The starting design was a 114-residue nanobody, modelled against a UPF0225 protein from Oceanospirillaceae.

Target: MIKAQPLSNIPKSSEPCPCGSNKAYSLCCAPYINGTKPATTAKALMKSRYTAYFIKDEHYLFNTWHPSSRPARLDLAKDQTQWQQLKILNTKRGKVTDKKGWVSFAAFYLDEQGNPGVLKEESMFVREAGCWLYHSGTFID

Starting nanobody: QVQLVETGGGLVQPGGSLRLSCTASGFISISKPTTWYRQAPGKQRELVAVIRIAFGFINYTDSVRGRFTISRDNTKNMVYLQMNSLKPEDTAVYYCNVENNNSWGQGTQVTVSS

Predicted starting complex, target first:
Amino acid sequence: MIKAQPLSNIPKSSEPCPCGSNKAYSLCCAPYINGTKPATTAKALMKSRYTAYFIKDEHYLFNTWHPSSRPARLDLAKDQTQWQQLKILNTKRGKVTDKKGWVSFAAFYLDEQGNPGVLKEESMFVREAGCWLYHSGTFID
Amino acid sequence: QVQLVETGGGLVQPGGSLRLSCTASGFISISKPTTWYRQAPGKQRELVAVIRIAFGFINYTDSVRGRFTISRDNTKNMVYLQMNSLKPEDTAVYYCNVENNNSWGQGTQVTVSS
Repeated sequence: MIKAQPLSNIPKSSEPCPCGSNKAYSLCCAPYINGTKPATTAKALMKSRYTAYFIKDEHYLFNTWHPSSRPARLDLAKDQTQWQQLKILNTKRGKVTDKKGWVSFAAFYLDEQGNPGVLKEESMFVREAGCWLYHSGTFID
Repeated sequence: QVQLVETGGGLVQPGGSLRLSCTASGFISISKPTTWYRQAPGKQRELVAVIRIAFGFINYTDSVRGRFTISRDNTKNMVYLQMNSLKPEDTAVYYCNVENNNSWGQGTQVTVSS
């Protein structure tokens, strides 16, 4: 059976991007997710990956995950996490010319019972062949 | 509440390997960490390894880092612990659980002895 993404999560092109930039989706994360341009900083990659979790785009998540740390499978279609907000807390390196970058963030969500939650992480990113990839993360609190 | 069944334990010699499996009775959200714990006789249960699918988080207690590998197959509701280079101090009953879950499984015994 072909796995369908929930259509209610995908923003219209003119709607605000889920990443919290206040830009239209079509002018913010959509070009990264649809593959028309690469994320040039670790921060941009982090925001686009959050949006991919929001819209349940497994393909983008796998393609932007470093092969050495990538999980074998996700099953986002069954997941009922309702992502609410992303806040970028800090960045360390991860600029256009860097080879590594760190982005600390808080991702706010509602669980399957509607209870609020937040996860905070510092994610490490590596740049290979001009493209940023997510590598790994640690809890922060 | 999710029911958890641990399997794969056994008796091994030092330096040996075992792979533990944890089967959950239902789907575990990508936002919820799943954790392997262990408890040796007369000791408190301690965290061994944790994995959260959302945003790719994995961590280990220092005594097993580099020897144990946690993984999770969400399509099968399974969590695994690959244990290599086993030592006598790894002898314990191993349990898995999910964040905010009140039910514990029976655990699986790992015994490392010559």

Numbering runs sequentially along each chain, without an antibody scheme. The nanobody's CDR1 loop lay along target residues Lys78, Asp79 and Thr81, while CDR2 reached a hydrophobic pocket between helix and strand residues and extended to the strand around Phe139. All structures and outcomes here were computed, and none was confirmed by experiment. Each design added one mutation to the template, the best nanobody so far.

## Design 1: Ser29 to Arg

Ser29 in CDR1 hydrogen-bonded to the target's Asp79 and Thr81. Arg was predicted to be severely damaging and gave no reliable pose. Despite the nearby negative charge, its long side chain probably could not reproduce serine's short-range bonds.

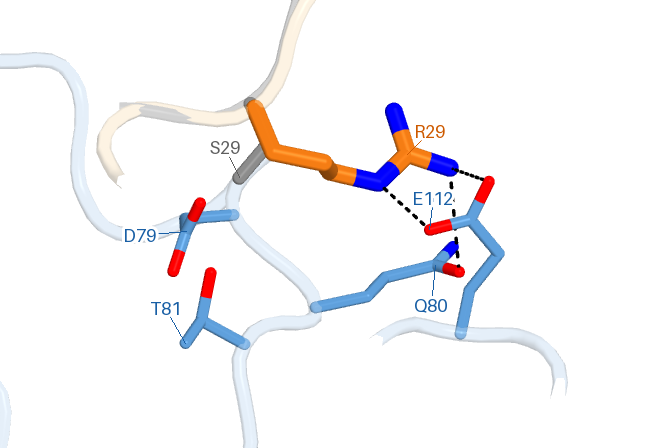
Ser29 to Arg near Asp79 and Thr81, with the old side chain gray, the new one orange and target residues blue. In every panel, a dashed line is a polar contact in that particular model; the description keeps to bonds found in a majority of the models.

## Design 2: Phe55 to Tyr

Phe55 in CDR2 filled the target pocket of Met46, Tyr50, Tyr53, Trp83, Phe105, Ala107 and Leu119, and its backbone hydrogen-bonded to Tyr53 and Tyr134. Tyr scored below the template, and its placement was uncertain. Burying a hydroxyl among these hydrophobic groups may be costly.

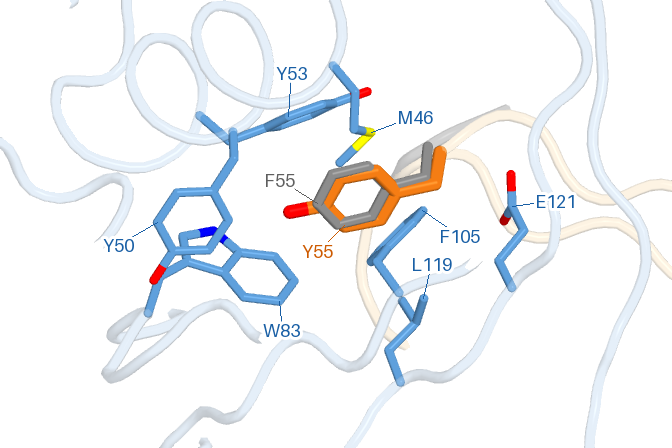
Phe55 to Tyr, with target Met46, Tyr50, Trp83 and Phe105.

## Design 3: Ala54 to Tyr

Ala54 in CDR2 rested against the target's Trp83. The calculation strongly disfavored Tyr. No dependable pose emerged, perhaps because a ring could not fit where a methyl group had sat.

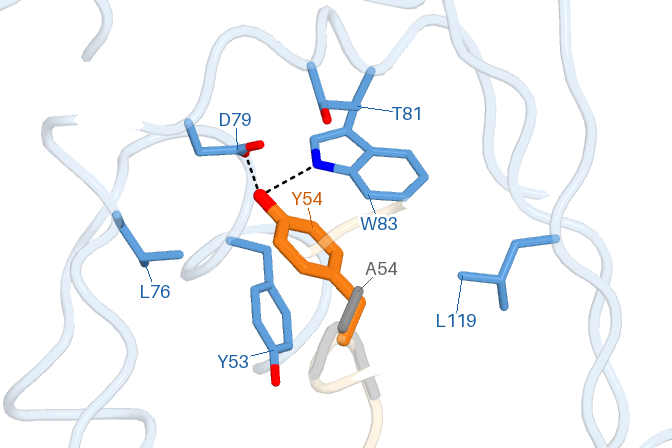
Ala54 to Tyr, with target Tyr53, Leu76 and Trp83.

## Design 4: Ser31 to Met

Ser31 in CDR1 hydrogen-bonded to the target's Thr81 and touched Tyr109. With Met, the modelled interface deteriorated. The complex was too uncertain to interpret, though a long, flexible side chain may suit this spot poorly.

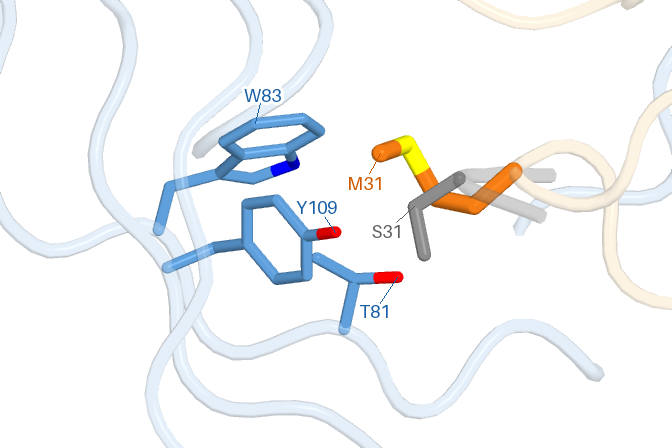
Ser31 to Met, with target Thr81, Trp83 and Tyr109.

## Design 5: Phe55 to Leu

Leu replaced the Phe55 ring that contacted the target's Tyr50, Trp83 and Phe105. It scored far below the template and could not be placed with confidence. Hydrophobicity alone seemed insufficient in a pocket lined with aromatic rings.

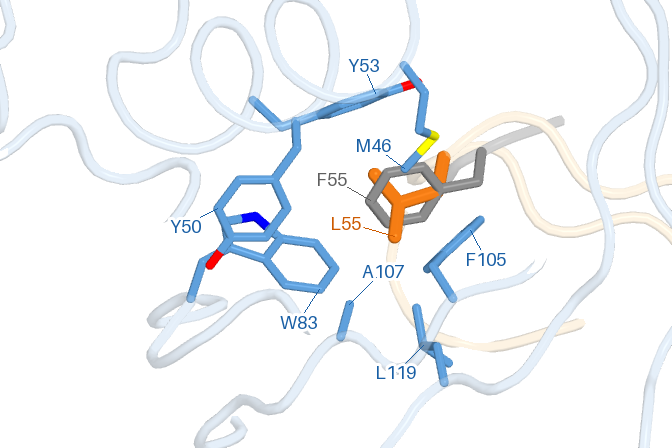
Phe55 to Leu, with target Tyr50, Tyr53, Trp83 and Phe105.

## Design 6: Ser31 to Ile

Ile removed the Ser31 hydroxyl that bonded to the target's Thr81, beside Tyr109. The mutation was predicted to be advantageous and entered the template. Ile31 packed against Thr81, Tyr109 and now Trp83. Its compact, branched shape probably fitted this surface better than Ser or Met, outweighing the lost hydrogen bond.

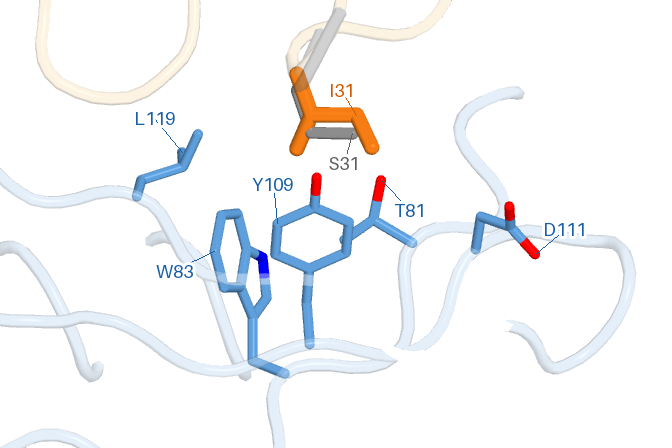
Ser31 to Ile, with target Thr81, Trp83 and Tyr109.

## Design 7: Arg52 to Met

In the template, Arg52 of CDR2 lay against the target's Leu119 and Phe139 and formed a salt bridge with Glu121. The modelled interface deteriorated sharply with Met. Both packing contacts survived, pointing to the lost charge pair as the likely cause.

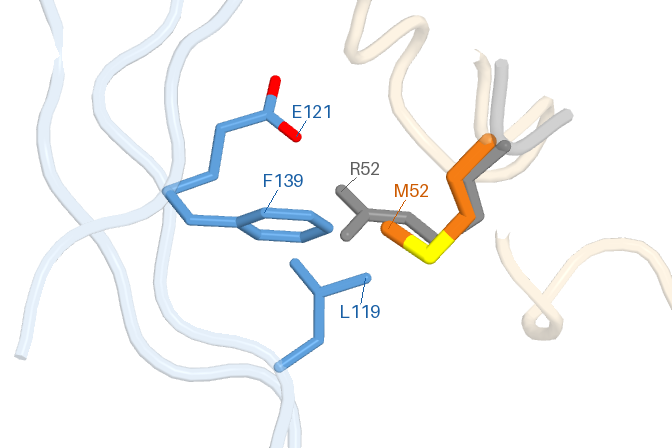
Arg52 to Met, with target Leu119, Glu121 and Phe139.

## Design 8: Phe57 to Gly

Phe57 in CDR2 covered the target's Gly137, Thr138 and Phe139. Gly was favored by the calculation and was carried forward. Its backbone hydrogen-bonded to the target's Glu121. Elsewhere, the nanobody's Pro33 and Val50 gained contact with Phe139, and its Ile58 formed a backbone-to-backbone hydrogen bond with Gly137. Removing the ring apparently let the nanobody settle closer to this strand.

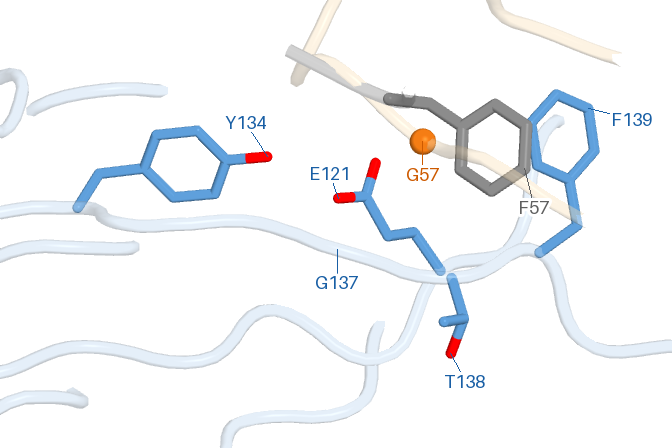
Phe57 to Gly, with target Glu121, Gly137, Thr138 and Phe139.

## Design 9: Ile30 to Thr

Ile30 in CDR1 packed against the target's Tyr53, Leu76 and Asp79, with a backbone hydrogen bond to Asp79. Thr was predicted to be damaging. It kept that bond and added another to Asp79, which apparently did not compensate for losing the hydrophobic packing.

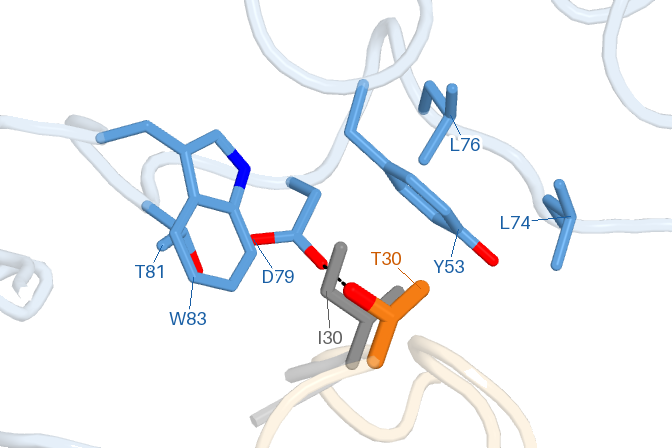
Ile30 to Thr, with target Tyr53, Leu76 and Asp79.

## Design 10: Phe55 to Asn

Asn put a small amide in place of Phe55, which occupied the target pocket around Trp83 and Phe105. This design was heavily disfavored and yielded no trustworthy pose. Asn would presumably underfill the pocket while also burying polar atoms.

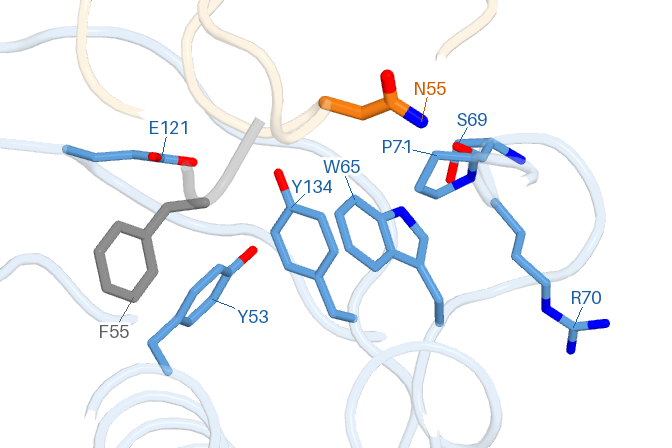
Phe55 to Asn, laid onto the template's pose, with target Tyr53, Trp65, Glu121 and Tyr134.

## Design 11: Ile31 to Thr

Ile31 contacted the target's Thr81, Trp83 and Tyr109. Thr was predicted to be tolerated, scoring about level with the template, which retained Ile. It touched the same residues. Both side chains branch at the beta carbon, suggesting that shape mattered more here than polarity.

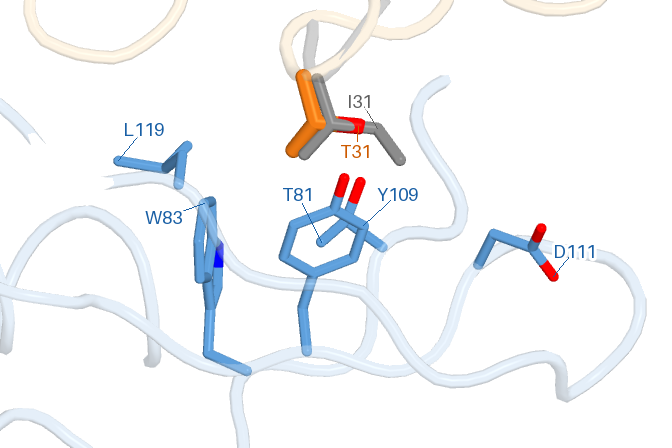
Ile31 to Thr, with target Thr81, Trp83 and Tyr109.

## Design 12: Phe55 to Tyr

Tyr was now tested alongside Ile31 and Gly57, in a template where Phe55 still reached the target's Met46 and Ala107. It again scored below the template. This time the pose was interpretable: Tyr55 kept its backbone bonds and aromatic neighbours but lost Met46 and Ala107, while the nanobody's Ala54 lost Trp83. The hydroxyl probably kept the ring from seating fully.

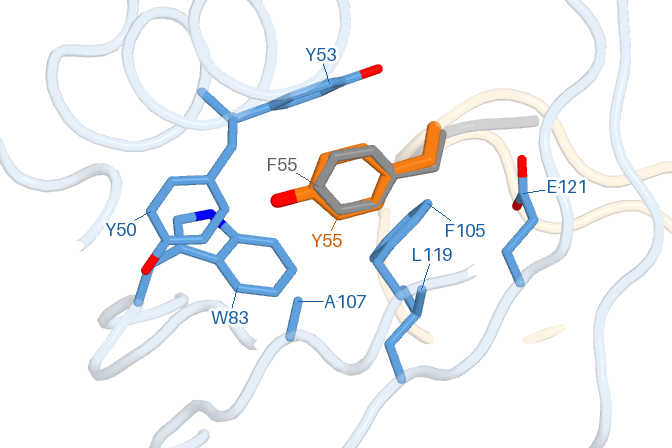
Phe55 to Tyr, with target Tyr50, Trp83, Phe105 and Ala107.

## Design 13: Gly57 to Ser

Gly57 hydrogen-bonded to the target's Glu121 through its backbone. Ser left the modelled interface essentially unchanged, and Gly stayed. Ser57 added a second bond to Glu121 and touched Phe139, while the nanobody's Arg52 gained a bond to the target's Lys120 backbone. A small residue evidently fitted, but the contacts do not explain the lack of improvement.

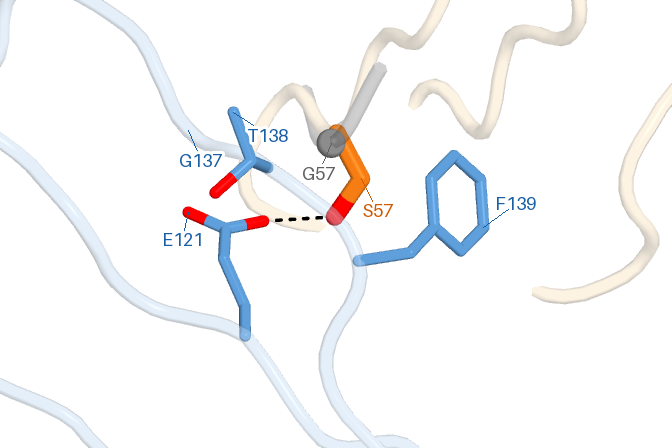
Gly57 to Ser, with target Glu121 and Phe139.

## Design 14: Ile30 to Val

Val shortened Ile30, which touched the target's Tyr53, Leu76 and Asp79, by one carbon. The calculation disfavored it. Val30 kept its backbone bond but packed only against Leu76, and the nanobody's Ala54 lost Trp83. New contacts, a salt bridge from Lys32 to target Glu112 and packing of Ile53 on target Pro71, did not make up the difference. As with Thr, the side chain was probably too short.

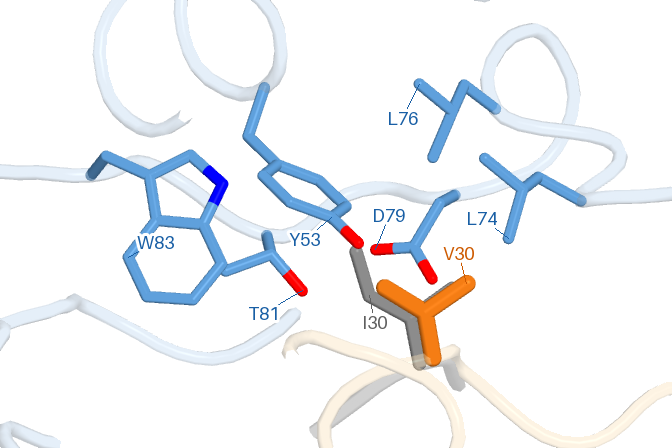
Ile30 to Val, with target Tyr53, Leu76 and Asp79.

## Design 15: Ile53 to Leu

In the template, Ile53 of CDR2 only grazed the target's Tyr53, Trp65 and Leu74. With Leu, the modelled interface improved, and the mutation was kept. Leu53 packed against the target's Leu74, plausibly because branching farther from the backbone brought its methyl groups within better reach.

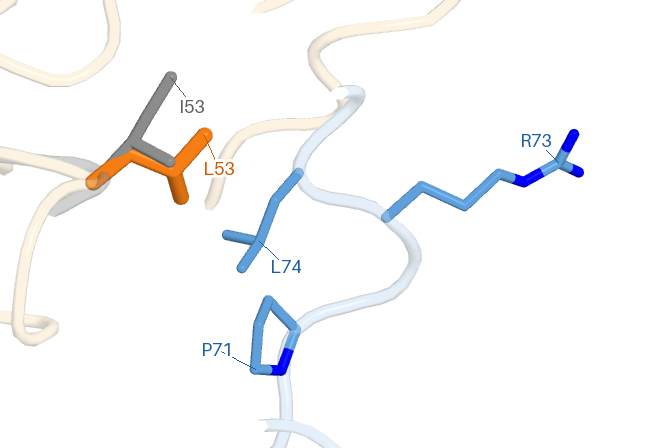
Ile53 to Leu, with target Pro71, Arg73 and Leu74.

## What the predictions favor

The best design combined Ser31 to Ile, Phe57 to Gly and Ile53 to Leu. It scored far above the start, with a confidently predicted interface.

Final nanobody: QVQLVETGGGLVQPGGSLRLSCTASGFISIIKPTTWYRQAPGKQRELVAVIRLAFGGINYTDSVRGRFTISRDNTKNMVYLQMNSLKPEDTAVYYCNVENNNSWGQGTQVTVSS

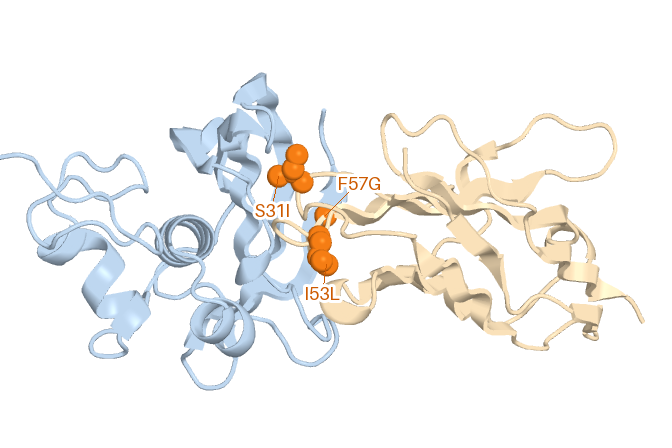
The final complex, with the target pale blue, the nanobody pale orange and the mutated side chains as orange spheres.

Against this target, the predictions favor a binder with Phe at position 55 to fill the aromatic pocket, and Arg at 52 to pair with the target's Glu121. They favor Ile at 30 to reach the target's Tyr53 and Leu76, Ile or Thr at 31 against Trp83 and Tyr109, and Leu at 53 against Leu74. Small residues suit the other positions tested: Ser at 29, Ala at 54, and Gly or Ser at 57. The calculations argue against bulk at those three sites, a long flexible chain at 31, shortening 30, removing the charge at 52, and a polar or nonaromatic side chain at 55.